# Tuning a minibinder against a YkgJ family protein

The target is a YkgJ family cysteine cluster protein from the Bacteroidota/Chlorobiota group.

Target sequence: MTPIELDIQKIDNISKQKEQENLKFRTFLKGQDDVKLDRIVHRLNKCVESQIDCTDCGNCCKNLRPCVNSMEIDTLKSIDKVSREYFVENFIEQNELEDIKFLKGTPCKYLIDKKCSIYDVRPNDCKSYPHINKKKFNSRTWGIIENYAICPIVFNVIERLKTELRFR

Starting minibinder: RDRRREIERIARRYAEEIKRASLSEAAEIVLRPLREKGFTTKESIRELFKYLKRIYGDDVLAEDIHRLLRKVFKELR

Predicted structure:
Amino acid sequence: MTPIELDIQKIDNISKQKEQENLKFRTFLKGQDDVKLDRIVHRLNKCVESQIDCTDCGNCCKNLRPCVNSMEIDTLKSIDKVSREYFVENFIEQNELEDIKFLKGTPCKYLIDKKCSIYDVRPNDCKSYPHINKKKFNSRTWGIIENYAICPIVFNVIERLKTELRFR
Amino acid sequence: RDRRREIERIARRYAEEIKRASLSEAAEIVLRPLREKGFTTKESIRELFKYLKRIYGDDVLAEDIHRLLRKVFKELR
Repeated sequence: MTPIELDIQKIDNISKQKEQENLKFRTFLKGQDDVKLDRIVHRLNKCVESQIDCTDCGNCCKNLRPCVNSMEIDTLKSIDKVSREYFVENFIEQNELEDIKFLKGTPCKYLIDKKCSIYDVRPNDCKSYPHINKKKFNSRTWGIIENYAICPIVFNVIERLKTELRFR
Repeated sequence: RDRRREIERIARRYAEEIKRASLSEAAEIVLRPLREKGFTTKESIRELFKYLKRIYGDDVLAEDIHRLLRKVFKELR
């Protein structure tokens, strides 16, 4: 019965207020059985997702840089109608310590009027965001806590999870 | 050679503490011994994280280890 919170500003404000609570919650999660935790999280995610239209939000596109692979770069440069070399030079950032490439800049260049202009062909990182449905939820809790402040799905799933696990 | 052994020892010594810490705390846990030993080159950081990935394998921290690497590298600049 907990209402779904959709207000991005309120979510951001609450995340700052609950910074210490969320640190303690992450520690609490490390004591949970991985299989049971995944089952609960996936159930809560299904409930929350059914009440949120991500196509009307755009906040992750505004704040996050997706990872892209070589084939995705080829798709994007073709959409932009530029050479691959030009696209990589101007729109790709790579971490020197890893072979991981990111779309450069926030807000995302493909975010137009709160909507992804390339939704049907968006990178896999965007398709799976916020990554709650993946197995091994407990392996991604630093990332999940970061997304708590950005994504209404993550916010609402985590707040329900705190209640379900009797953390609160 | 001695550097690699020392870096492996750092990884093994702090792996459990890193696992339980917040991202910011984990970055400090990693950075302090690296700075004390003068192991702040990109190669030294890469070696430390190679050992941490080996220790963690496909367990709870597998995807989060990349977040820690980026945080450590950012704070060394």

All structures and binding outcomes here come from computation, not measurement.

## 1. Positions 66 and 68

Does H to N at position 66, with L to Q at position 68, make a stronger binder? In the binder's helix 4, H66 hydrogen-bonds to target E98 and L68 rests against target W142.

No, predicted binding is far weaker, so the starting design remains the baseline. The variant has no reliable bound structure. Polar glutamine may be a poor neighbour for tryptophan, though either substitution could be responsible.

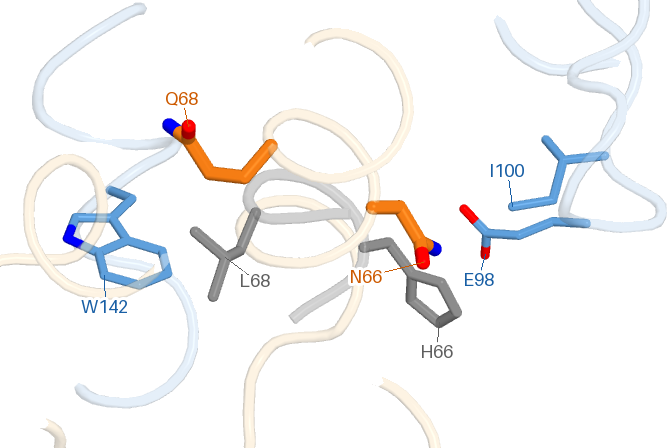
H to N at position 66 and L to Q at position 68, overlaid on the baseline pose, with old side chains gray, new ones orange and target E98, I100 and W142 blue. Throughout, dashed lines are the polar contacts of just the one model drawn; only those that persist from model to model count as bonds in the text.

## 2. Positions 60 and 64

How do V to L at position 60 and D to S at position 64 affect the design? Binder V60 grazes target K30, N138 and S139. Binder D64 lies against target R140 and W142 and hydrogen-bonds to the backbone of T141, W142 and G143.

The pair probably underperforms the baseline by a wide margin and is dropped. Its placement is uncertain, but short, neutral serine seems unlikely to replace a carboxylate gripping a stretch of backbone.

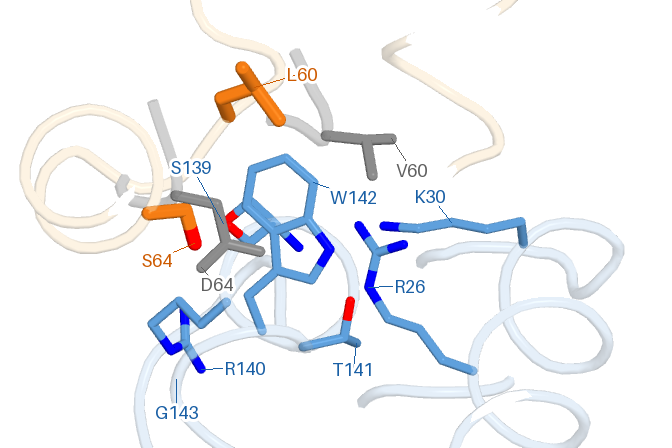
D to S at position 64 and V to L at position 60, overlaid on the baseline pose near target K30 and S139 through G143.

## 3. Positions 22 and 67

Are S to R at position 22 and R to Q at position 67 beneficial? Binder S22 brushes target L23, R26 and W142, while binder R67 touches target W142 and G143 and forms a salt bridge with E146.

No, they are predicted to be detrimental and are not kept. No dependable pose emerges. Glutamine cannot form the salt bridge, and a new arginine near target R26 may add repulsion.

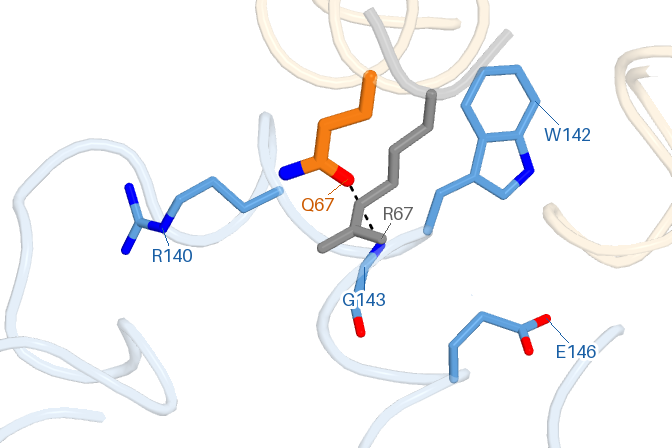
R to Q at position 67, with target R140, W142, G143 and E146.

## 4. Position 20

Does R to M at position 20 strengthen binding? R20, in the binder's helix 1, only skims target R26 and T27.

Yes, modelled binding is stronger, and this becomes the baseline. M20 settles against target K30. Binder D58, L61 and H66 gain contacts with target K136, R140 and N95 respectively, while binder E63 stops packing against R140. Methionine plausibly removes a positive charge from a positive neighbourhood while suiting lysine's hydrocarbon stem.

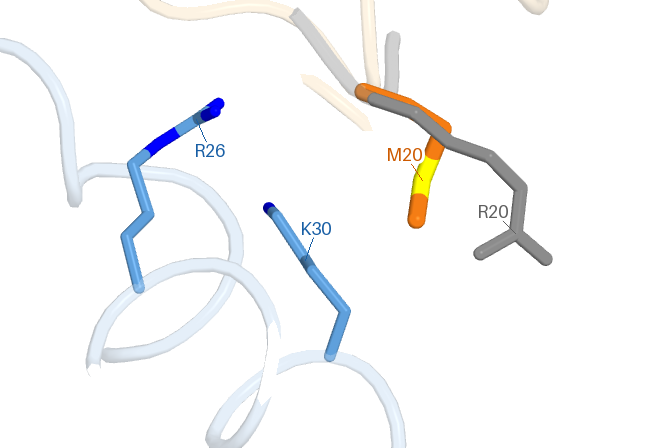
R to M at position 20, with target R26 and K30.

## 5. Position 53

How does K to H at position 53 compare with the baseline? K53, in the binder's helix 3, forms a salt bridge with target E98.

It probably matches the baseline, so lysine stays. Histidine makes no lasting contact, and binder D58 stops packing against target K136, but binder M20 and V60 pick up target T27 and W142 respectively. The bridge may be dispensable, or these gains may offset its loss.

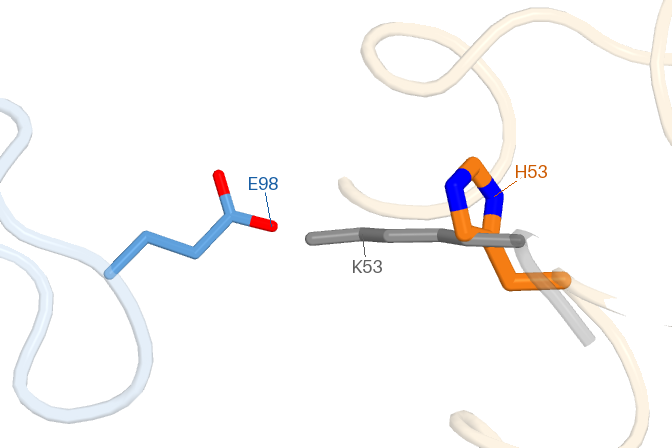
K to H at position 53, with target E98.

## 6. Position 21

Does A to E at position 21 help engage the target? A21 sits in a binder loop, its backbone hydrogen-bonded to target R26 and W142.

No, it is predicted to be highly detrimental, and alanine stays. There is no trustworthy structure to inspect. Although glutamate's charge should suit R26, such a close backbone approach may leave no room for it.

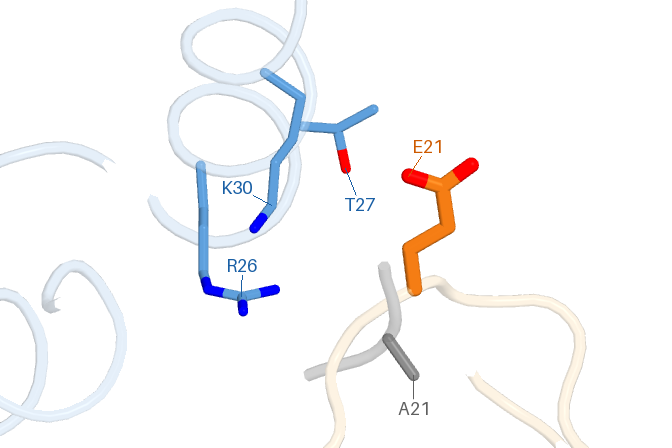
A to E at position 21, with target R26, T27 and K30.

## 7. Positions 21 and 67

Is the binder stronger with A to D at position 21 and R to Q at position 67? Binder A21 bonds through its backbone to target R26 and W142, and binder R67 pairs with target E146.

No, it is computed to be far weaker, lacks a convincing pose and is discarded. The glutamine also featured in trial 3's smaller setback, hinting that aspartate adds harm, although the baseline and accompanying substitution differ.

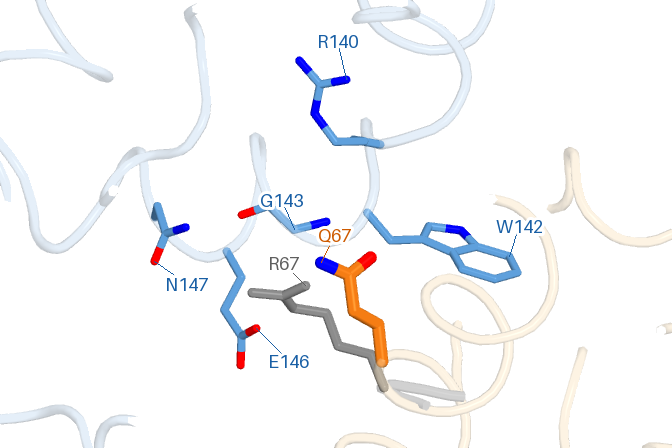
R to Q at position 67, overlaid on the baseline pose near target W142, G143 and E146.

## 8. Positions 18 and 59

What do I to M at position 18 and D to F at position 59 do? Binder I18, in helix 1, just reaches target W142, and the binder's loop residue D59 grazes target S139.

The variant probably falls far below the baseline and is set aside. Its pose is unresolved, and those faint contacts explain little. Losing an acid near target K136 could matter, as could disturbing the binder's own packing.

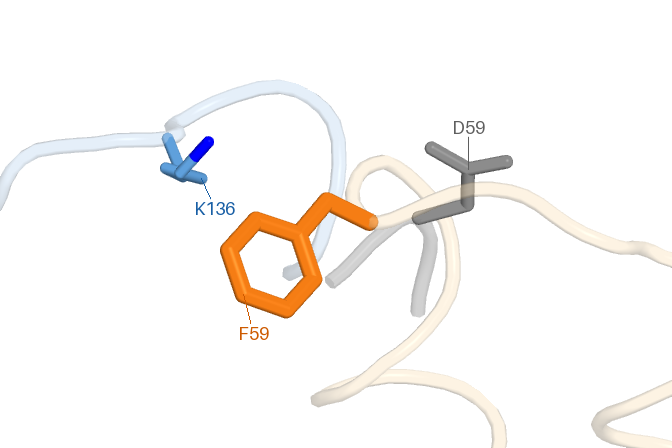
D to F at position 59, with target K136.

## 9. Positions 23 and 73

Is there a benefit to L to A at position 23 with F to M at position 73? Binder L23, in helix 2, leans on target W142, and binder F73, in helix 4, on target L97.

No, the predicted harm is large, and neither is kept. Both new residues still touch the same partners. Binder K71 gains a salt bridge to target E146, while binder K53 loses its bridge to target E98 and binder D58 its packing on target K136. The smaller side chains may preserve contact yet bury less hydrophobic surface.

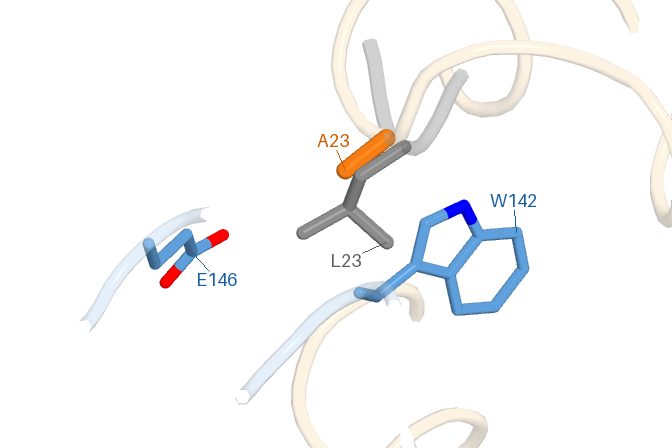
L to A at position 23, with target W142 and E146.

## 10. Position 42

Does K to R at position 42 give a stronger binder? K42, in the binder's helix 3, forms a salt bridge with target E96.

No, it is expected to bind about as well, so the baseline stands. Arginine keeps the bridge, and binder S22 and V60 gain contacts with target L23 and W142 respectively. Either positive side chain appears to serve.

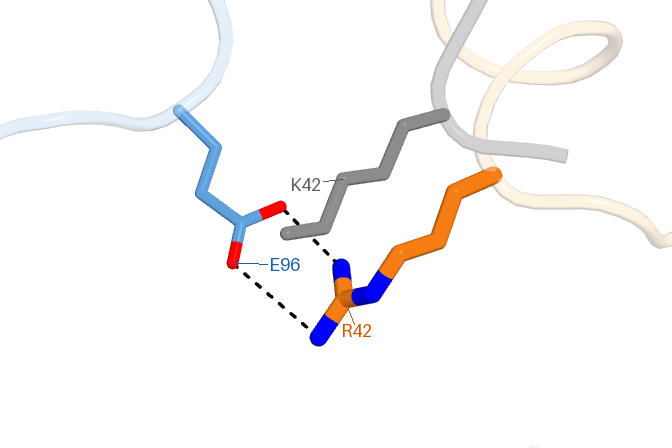
K to R at position 42, with target E96.

## 11. Positions 62 and 71

How does the design fare with A to Q at position 62 and K to R at position 71? Both sit in the binder's helix 4, without consistent target contact.

It probably outperforms the baseline, and both substitutions carry forward. Neither new residue holds the target steadily. Elsewhere, binder D58's backbone bonds to target S139 and binder V60 meets target W142, while binder H66 leaves target N95. The benefit may be indirect, since contacts at the substituted positions do not explain it.

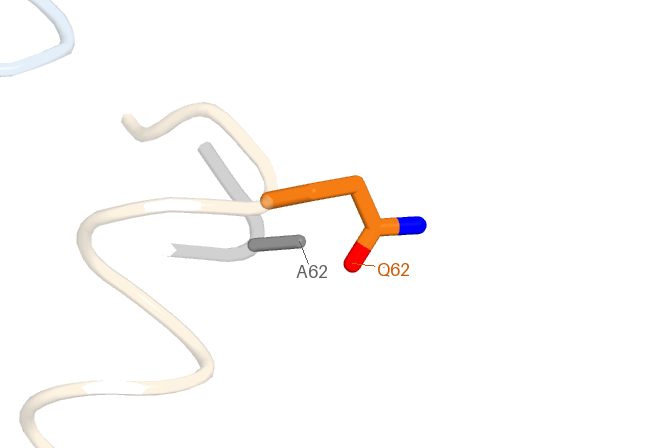
A to Q at position 62, with no target residue near enough to draw.

## 12. Positions 19 and 42

Do K to F at position 19 and K to E at position 42 aid engagement? Binder K19, in helix 1, hydrogen-bonds through its backbone to target R26. Binder K42 pairs with target E96 and touches L97.

No, they are modelled as severely detrimental and are dropped. No clear pose results, but putting glutamate opposite E96 likely turns attraction into repulsion. Phenylalanine's share is unknown.

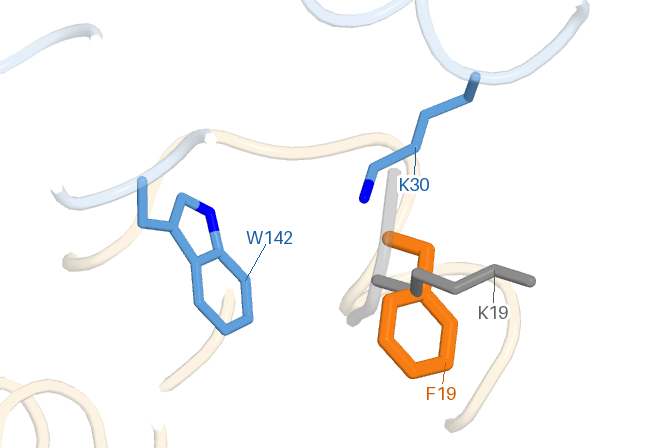
K to F at position 19, overlaid on the baseline pose near target K30 and W142.

## 13. Positions 26 and 42

Is binding stronger with A to S at position 26 and K to E at position 42? Binder A26, in helix 2, nestles against target W142, while binder K42 contacts target E96 and L97.

No, predicted binding is far weaker, and the baseline is unchanged. Again the placement is unreliable. The charge reversal shared with trial 12 is the natural suspect, though it is not tested alone and serine may also disturb packing around W142.

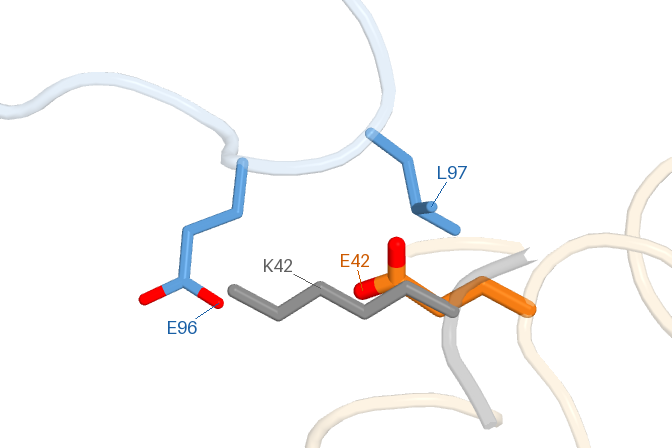
K to E at position 42, with target E96 and L97.

## 14. Positions 18 and 60

What is the effect of I to M at position 18 with V to K at position 60? Binder I18 brushes target W142, and binder V60 now packs against it.

The variant probably trails the baseline badly and is not kept. M18 skims target R26 and W142. K60 leaves W142, hydrogen-bonds with target K30, Q32 and S139, and touches D34. Despite other gains, binder M20 loses target K30 and binder A21 loses its bond to target R26. The new polar contacts seem poor payment for those given up.

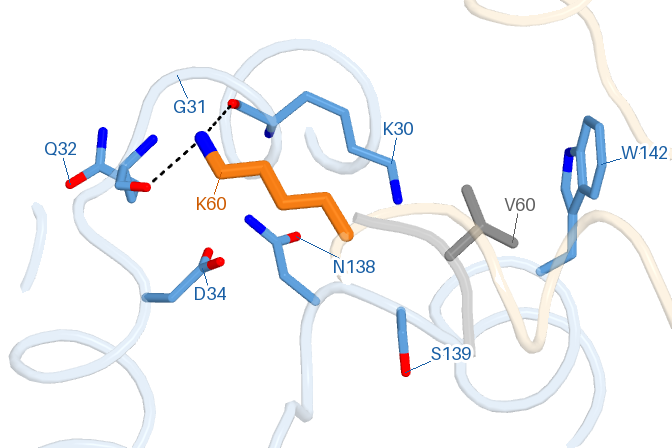
V to K at position 60, with target K30, Q32, D34, S139 and W142.

## 15. Positions 46 and 61

Can R to V at position 46 and L to S at position 61 be considered beneficial? Binder R46, in helix 3, touches target L97 and bonds to its backbone. Binder L61, in a loop, lies against target K136, S139 and R140, with a backbone-to-backbone hydrogen bond to S139.

Yes, the pair is predicted to be beneficial and joins the baseline. S61 keeps that bond and adds one from its side chain to the S139 backbone, while V46 hardly reaches L97. A few contacts vanish elsewhere, including binder E63's salt bridge with target K134. Serine's hydroxyl may secure the loop, but the credit cannot be separated from valine's.

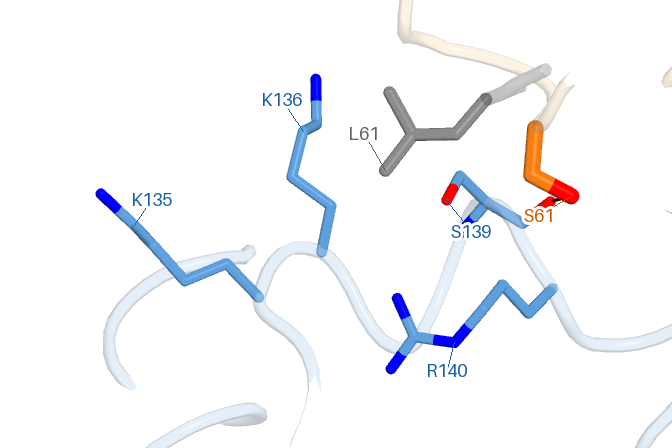
L to S at position 61, with target K135, K136, S139 and R140.

## 16. Positions 18 and 64

Do I to F at position 18 and D to Y at position 64 make a stronger binder? Binder I18 lightly touches target W142, and binder D64 hydrogen-bonds to the target backbone from T141 to G143.

No, computed binding is far weaker, and the pair is discarded. No credible pose appears. Tyrosine probably cannot fit or bond as aspartate does, and phenylalanine may add crowding.

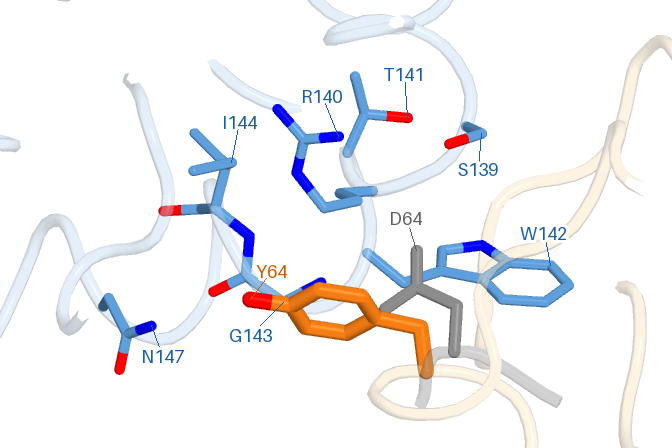
D to Y at position 64, overlaid on the baseline pose near target S139 through I144 and N147.

## What this target wants from a binder

The best design comes from trial 15 and is predicted to be far better than the start. It carries R to M at position 20, R to V at position 46, L to S at position 61, A to Q at position 62 and K to R at position 71.

Final sequence: RDRRREIERIARRYAEEIKMASLSEAAEIVLRPLREKGFTTKESIVELFKYLKRIYGDDVSQEDIHRLLRRVFKELR

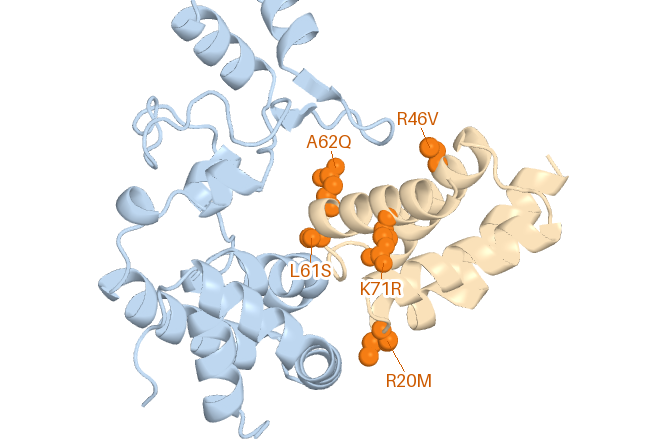
The final complex, with the target pale blue, the binder pale orange and side chains that differ from the start as orange spheres.

The predictions favor a nonpolar cradle for target W142, built from binder L23, A26, V60 and L68. Beside it, they favor small alanine at position 21, whose backbone bonds to target R26 and W142, and aspartate at 64 and serine at 61 to hold the target's backbone.

Around this centre, the favored design complements the target's charges. Binder K42, K53 and R67 face target E96, E98 and E146 respectively, though arginine serves at 42 and histidine is tolerated at 53. Binder D58 and D59 pair with target K136, and neutral M20 suits target K30. Hydrophobic binder F49 and L69 cover target L97.

The predictions argue against acids at positions 21 or 42, replacing D64, and shrinking the cradle's side chains or making them polar. Most of these warnings come from paired substitutions, so they are less certain than the case against glutamate at position 21.